Mutating a minibinder against a Sphingomonas phage tail assembly protein

The starting design is a 69-residue minibinder that rests its second and third helices against a phage tail assembly protein from Sphingomonas. All structures and binding outcomes here are computed, and none has been checked by experiment.

Target: MSTEIKTIPLESPLKRDAGALEALSFRRPVSGDYRGLSIARLGQLDYDEVRKLLPRISMDGLIVEEVDRIDGADQLEICAELADFLSVKRRKADSPTT

Starting design: SRLEELLKEKGLSSKLINFIEGFIEQLKYESKHGHGHHKEEIEEAIENLAKELDNNEEIIKEIIKIIKQ

Predicted starting complex, target first:
């Protein structure tokens, strides 16, 4: 039950010095995590904004250079999942309709 | 809600409106349950959002109303 944490499996594991991440986990942001970011651009999933946000809320210690190395298909999935996750109202009752 | 109506009048999509409302609800939560460590960050977040919404006075009024509920 990760009510405050969203875990997104990667189709292409992300290589690190200490092995590979097969999933990425993100916590729900607090207001400070949005500092310096455009809310409107984030709401539209602008990559330049999203890549700045992910390291701030990563439970894996993700850095921007690693975000840039995430496979394109995985990046699309991450953006879709974050859009739903970051909509506090669970945007229509965050049901497992997917 | 009145905020949703104002944002729709500004031409924002429903998806973006939902995201903005989620962000505002997070600010409300932090305002009520915060540790006081993020007061300046909350104020900055409100100012930046207001600026992105063209400093529309009625929208700002509604945002502040929601946060103080």
């Amino acid at each position: 039950m990760s009510t405050e944490i969203k875990t997104i499996p990667l189709e292409s594991p992300l290589k690190r010095d200490a092995g590979a991440l097969e999933a990425l986990s993100f916590r729900r942001p607090v207001s400070g995590d949005y500092r310096g970011l455009s809310i409107a651009r984030l709401g539209q999933l602008d990559y330049d904004e999203v890549r700045k946000l992910l390291p701030r809320i990563s439970m894996d210690g993700l850095i921007v250079e690693e975000v840039d190395r995430i496979d394109g298909a995985d990046q699309l999935e991450i953006c879709a999942e974050l859009a739903d996750f970051l909509s506090v109202k669970r945007r229509k009752a965050d049901s497992p309709t997917t | 809600s009145r905020l949703e109506e104002l944002l729709k009048e500004k031409g924002l999509s429903s998806k973006l409106i939902n995201f903005i409302e989620g962000f505002i609800e997070q600010l409300k939560y932090e305002s009520k349950h915060g540790h006081g460590h993020h007061k300046e960050e909350i104020e900055e977040a409100i100012e930046n959002l207001a600026k992105e919404l063209d400093n529309n006075e009625e929208i700002i009024k509604e945002i502040i109303k929601i946060i103080k509920q």

Along binder helix 2, Leu16, Phe19 and Phe23 cover a largely nonpolar surface around target Ile39 and Gly43, while binder Gln26, Leu27 and Glu30 lie by target Val30 and Ser31. From helix 3, Glu44 pairs with target Arg35, Leu49 leans on target Ile39, and Glu52 meets the target stretch from Ser38 to Ala40. Each variant mutates the running best binder, initially this design.

Problem 1. Binder Leu16 rests on target Ala40, Gly43 and Gln44, and binder Glu30 touches target Val30 and hydrogen-bonds to target Ser31. What does Leu16Arg+Glu30Asp do?

Solution. Predicted binding is sharply reduced, and no reliable pose emerges. Arginine may fit the shallow surface poorly, or the shorter aspartate may miss target Ser31; the two effects cannot be separated.

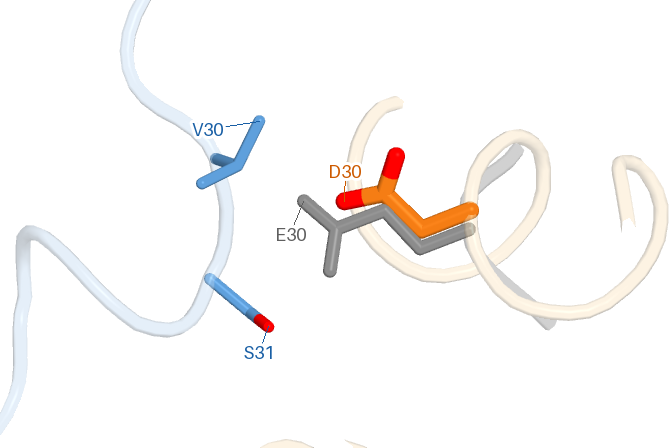
Glu30Asp beside target Val30 and Ser31, with the old side chain gray, the new one orange and target residues blue. Each close-up shows one of several predicted models, with close polar atoms joined by dashes; a bond that most other predictions lack is treated as absent in the text.

Problem 2. On binder helix 3, Glu41 grazes target Ser31 and Gly32, and Glu44 makes a salt bridge with target Arg35. How does Glu41His+Glu44Phe fare?

Solution. The pair is computed to be highly unfavorable, leaving the binder's placement uncertain. Phenylalanine cannot form the salt bridge, which is a plausible cause, although the histidine may contribute.

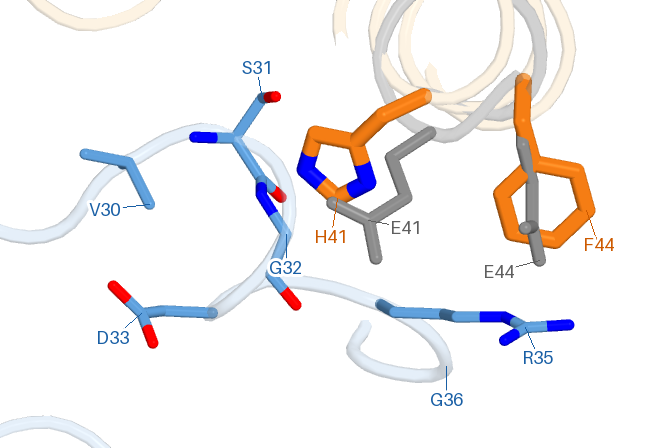
Glu41His+Glu44Phe near target Ser31, Gly32 and Arg35.

Problem 3. Binder Glu52 hydrogen-bonds to target Ser38 and the backbone of target Ile39 and Ala40. What follows from Glu52Asn?

Solution. Predicted binding is greatly reduced, with no dependable pose. A target helix begins here, and the exposed backbone NH groups at a helix start suit a carboxylate. Asparagine probably lacks the necessary reach and charge.

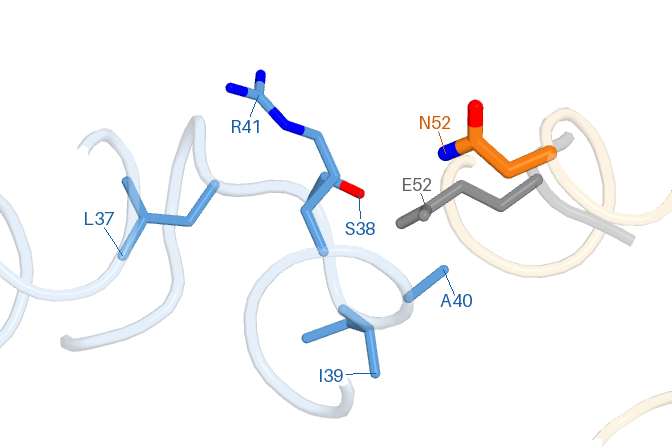
Glu52Asn with target Ser38, Ile39 and Ala40.

Problem 4. Gln26 on binder helix 2 lies against target Val30. What is the effect of Gln26Val?

Solution. Predicted binding is improved, and this variant becomes the running best. Valine keeps the contact with target Val30, whose nonpolar side chain likely suits it better than it suits glutamine. The gain comes even though binder Leu27 eases off target Ser31 and binder Glu52 stops packing against target Ile39.

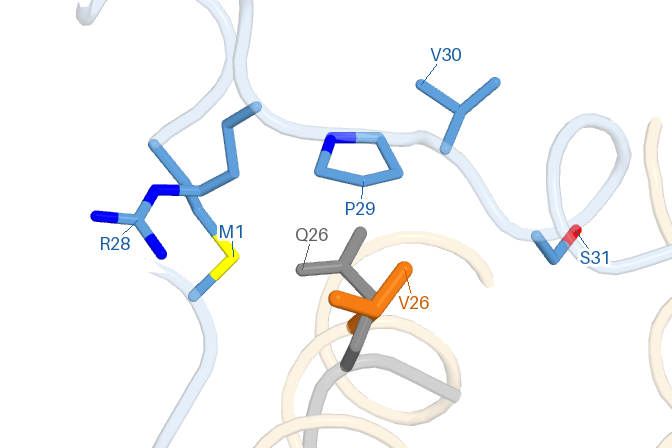
Gln26Val by target Pro29, Val30 and Ser31.

Problem 5. Binder Phe19 nestles among target Ile39, Leu42, Gly43 and Leu86. What happens with Phe19Ala?

Solution. The mutation is computed to be strongly unfavorable, and the complex is no longer modelled with confidence. Removing the ring while its neighbors stay as they are may leave a gap.

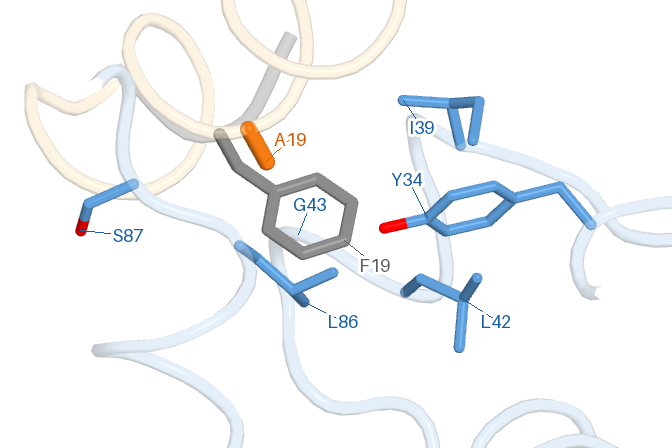
Phe19Ala among target Ile39, Leu42, Gly43 and Leu86.

Problem 6. One helical turn earlier, binder Leu16 covers target Ala40, Gly43 and Gln44. How does Leu16Ala turn out?

Solution. Predicted binding is much reduced, without a trustworthy pose. In this setting, trimming the leucine seems to give up nonpolar contact with nothing gained in exchange.

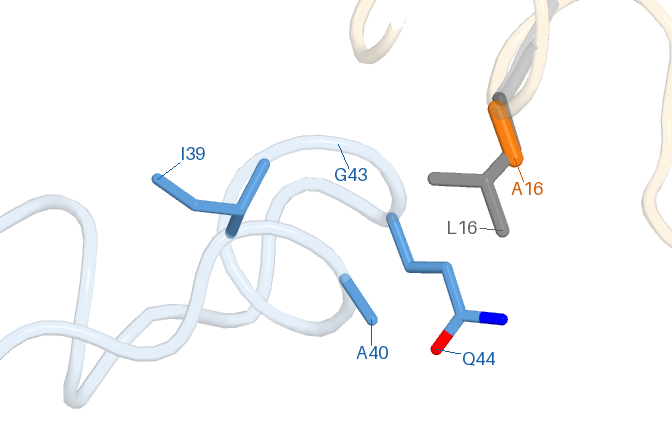
Leu16Ala facing target Ala40, Gly43 and Gln44.

Problem 7. In the running best, Glu4 on binder helix 1 forms a salt bridge with target Arg90. What does Glu4Trp do?

Solution. It is computed to be favorable and joins Gln26Val in the running best. Tryptophan lies against target Arg90, while binder Glu30 loses its contact with target Val30. A broad aromatic ring against arginine may be worth more than a salt bridge competing with water.

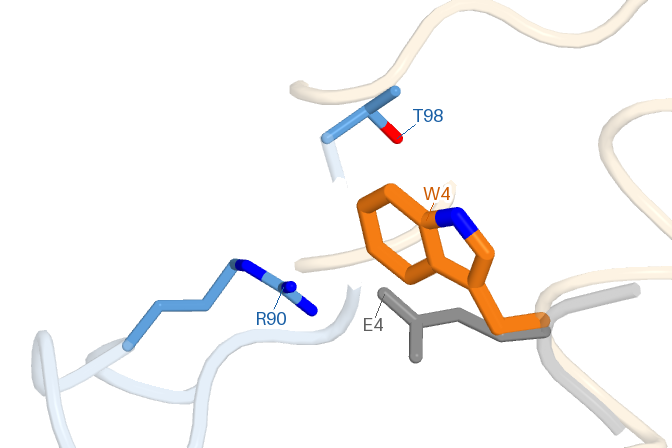
Glu4Trp near target Arg90 and Thr98.

Problem 8. Binder Phe19 still contacts target Ile39, Leu42, Gly43 and Leu86, whereas Asp54, in a binder loop, has no lasting target contact. What comes of Phe19Ala+Asp54Gly?

Solution. Predicted binding is heavily reduced, and the pose is uncertain. Losing the ring could account for this, as it did alone, so the glycine's effect is unknown.

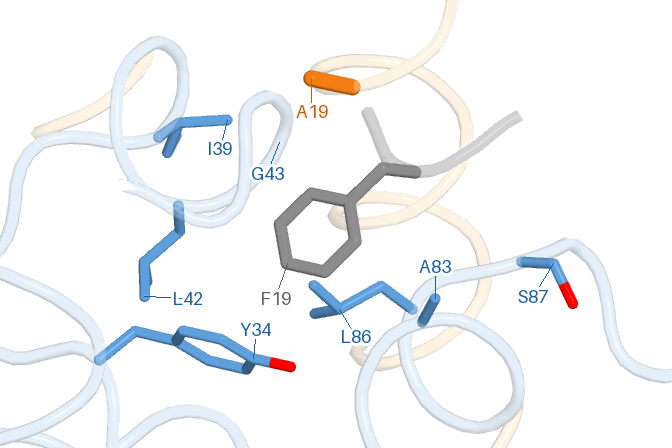
Phe19Ala with target Tyr34, Ile39, Leu42 and Leu86.

Problem 9. Binder Glu30 hydrogen-bonds to the side chain and backbone of target Ser31. How does Glu30Lys fare?

Solution. This charge reversal is computed to be very unfavorable and yields no settled pose. Lysine's side chain cannot accept hydrogen bonds, so the link to target Ser31 is probably broken.

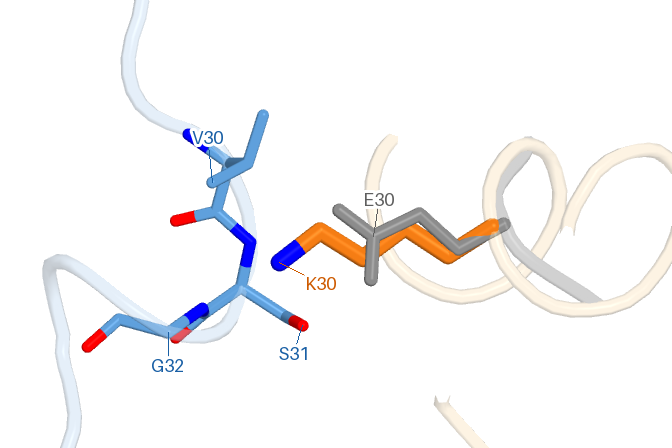
Glu30Lys beside target Val30, Ser31 and Gly32.

Problem 10. Binder Phe19 sits against target Ile39, Leu42, Gly43 and Leu86. What does Phe19Ala alone do now that the running best carries Glu4Trp?

Solution. Again predicted binding is greatly reduced, with no reliable placement. The distant tryptophan apparently does not offset the lost packing.

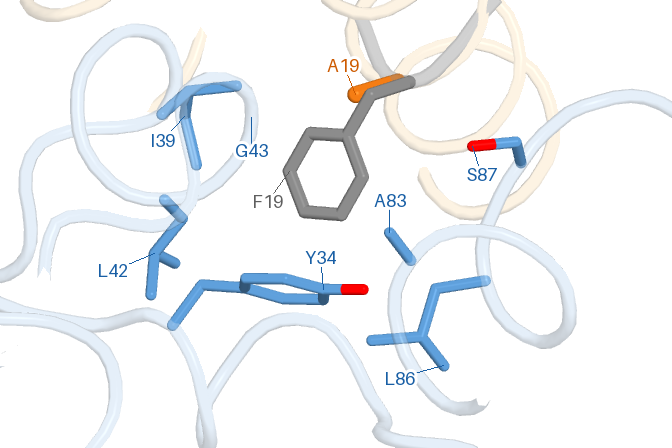
Phe19Ala opposite target Ile39, Leu42, Gly43 and Leu86.

Problem 11. Tyr29 on binder helix 2 touches target Met1, and Leu49 on binder helix 3 touches target Ile39. What is the effect of Tyr29Glu+Leu49Gln?

Solution. The variant is computed to be highly unfavorable, and its pose is unresolved. Both mutations make a packing side chain more polar. Glutamine beside target Ile39 is a reasonable suspect, but neither change is tested alone.

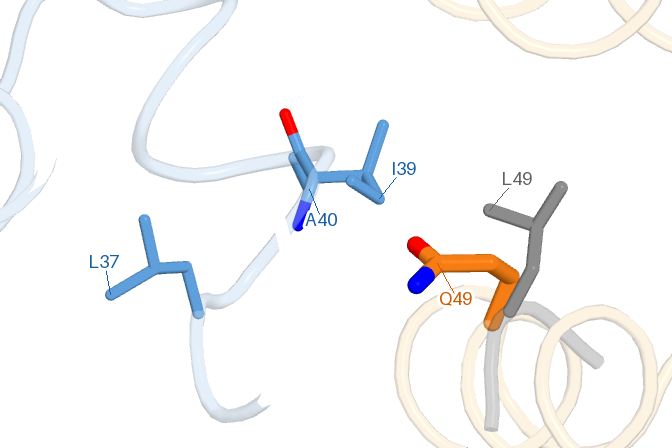
Leu49Gln near target Leu37, Ile39 and Ala40.

Problem 12. Binder Leu16 contacts target Ala40, Gly43 and Gln44, and binder Phe19 contacts target Ile39, Leu42, Gly43 and Leu86. What follows from Leu16Ala+Phe19Ala?

Solution. Predicted binding is improved, although each mutation alone greatly reduces it, and both enter the running best. Binder Ala16 still meets target Ala40, while binder Ala19 only brushes target Ile39, Gly43 and Leu86. Elsewhere, binder Ser13 gains a hydrogen bond to target Gln44, binder Ile20 reaches target Ile39, and binder Phe23 reaches target Ser31.

Shrinking both residues probably lets helix 2 settle into a new fit, whereas either large side chain left behind would prop it up beside a gap. The effects of neighboring mutations need not add.

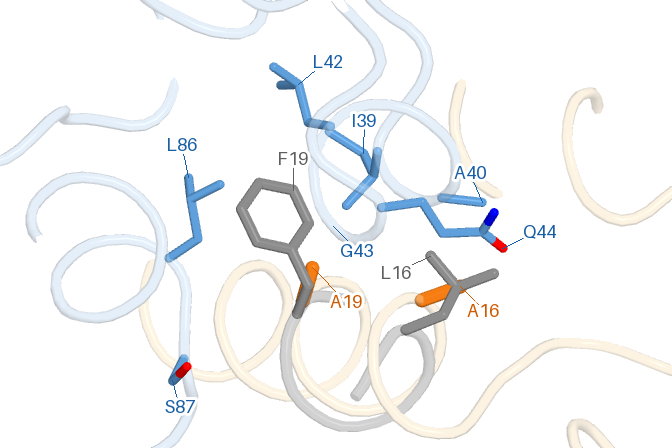
Leu16Ala+Phe19Ala facing target Ile39, Ala40, Gly43, Gln44 and Leu86.

Problem 13. Ser1, at the binder's tip, makes no persistent target contact, and binder Leu27 skims target Ser31. What happens with Ser1Ala+Leu27Lys?

Solution. Predicted binding is severely reduced, and no convincing pose appears. Such slight contacts do not explain the loss, though lysine might disturb packing between the binder's own helices.

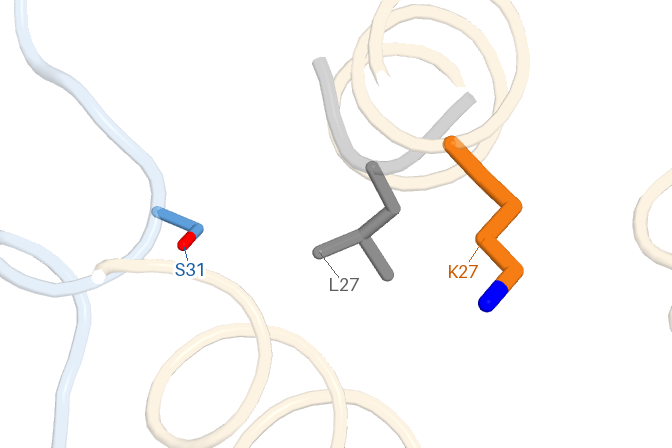
Leu27Lys next to target Ser31.

Problem 14. Lys15 on binder helix 2 lightly touches target Gly43. How does Lys15Tyr turn out?

Solution. Predicted binding is essentially unchanged, so the running best keeps lysine. Tyrosine only grazes target Gly43 and Gln44, suggesting that neither side chain contributes much at this edge.

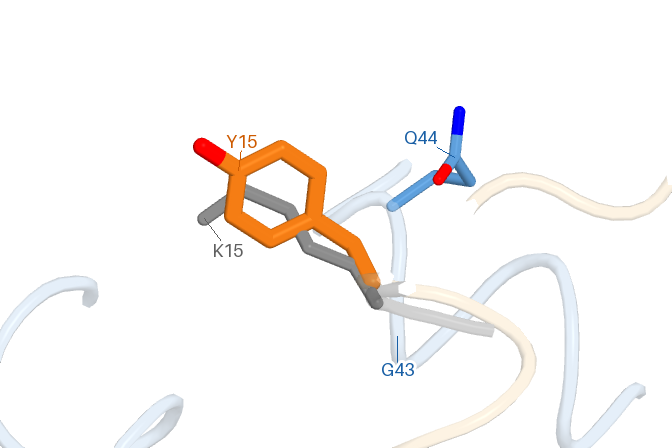
Lys15Tyr by target Gly43 and Gln44.

Problem 15. Binder Glu52 retains its hydrogen bonds to target Ser38 and the backbone of target Ile39 and Ala40. What does Glu52Arg do?

Solution. It is computed to be strongly unfavorable, and the binder adopts a different pose. There the arginine forms a salt bridge with target Asp48, contacts target Gly72 and Leu76, and hydrogen-bonds to target Gln75 and, backbone to backbone, target Ala73. These contacts likely reflect displacement from a helix start ill suited to positive charge.

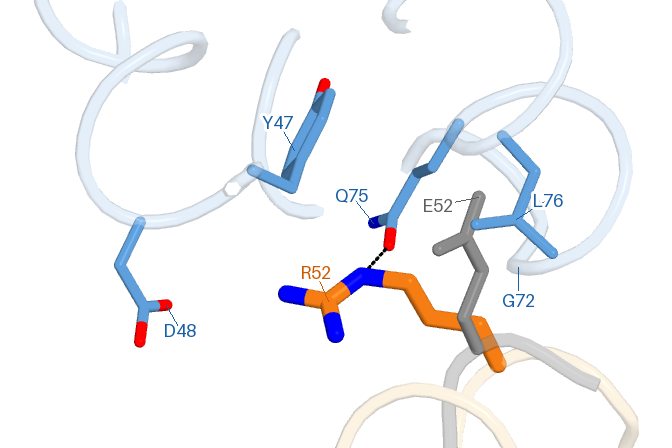
Glu52Arg with target Asp48, Gly72, Gln75 and Leu76.

Problem 16. Binder Glu52 is hydrogen-bonded to the target segment from Ser38 to Ala40. What comes of Glu52Trp?

Solution. Predicted binding is sharply reduced, with no credible pose. The bulky ring cannot accept hydrogen bonds as a carboxylate does, and it may also crowd the site.

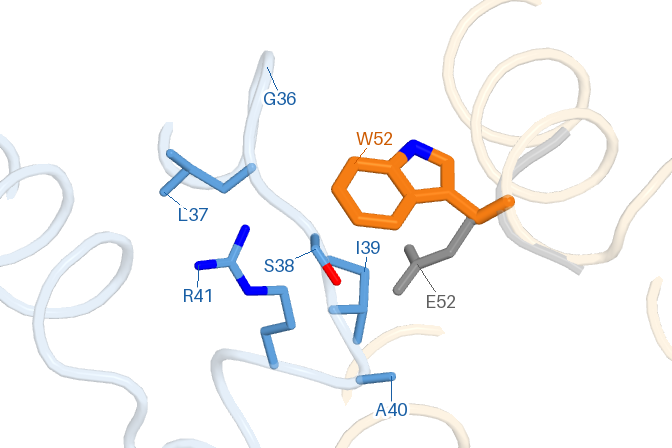
Glu52Trp beside target Ser38, Ile39 and Ala40.

The overall best design carries Glu4Trp+Leu16Ala+Phe19Ala+Gln26Val. Its predicted binding is greatly improved over the start, and its interface is modelled with confidence.

Final design: SRLWELLKEKGLSSKAINAIEGFIEVLKYESKHGHGHHKEEIEEAIENLAKELDNNEEIIKEIIKIIKQ

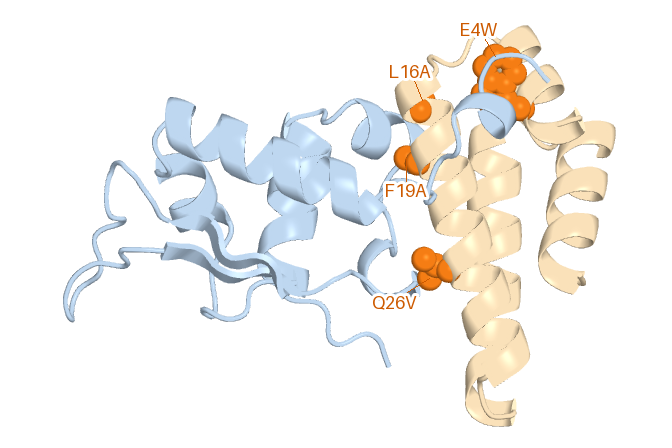
The final complex, with the target pale blue, the binder pale orange and side chains that differ from the start as orange spheres.

The predictions favor a binder with nonpolar packing flanked by glutamates. Binder Glu52 has the clearest support, since asparagine, arginine and tryptophan are all poor substitutes against target Ser38 to Ala40. Glutamate is also preferred to lysine at binder position 30, facing target Ser31. The salt bridge from binder Glu44 to target Arg35 looks worth keeping, although it is tested only in a paired change.

In the final model, binder Ile20, Phe23 and Leu49 gather around target Ile39, with binder Ser13 at target Gln44 and binder Asn18 and Glu21 at target Val88. The predictions favor a small nonpolar valine at binder position 26, against target Val30, and tryptophan at position 4, although it is not among the final interface's main contacts. They favor alanine at binder positions 16 and 19 only together. They argue against shrinking just one of that pair, against giving up the glutamate contacts and, more tentatively, against polar replacements for binder Leu27 and Leu49.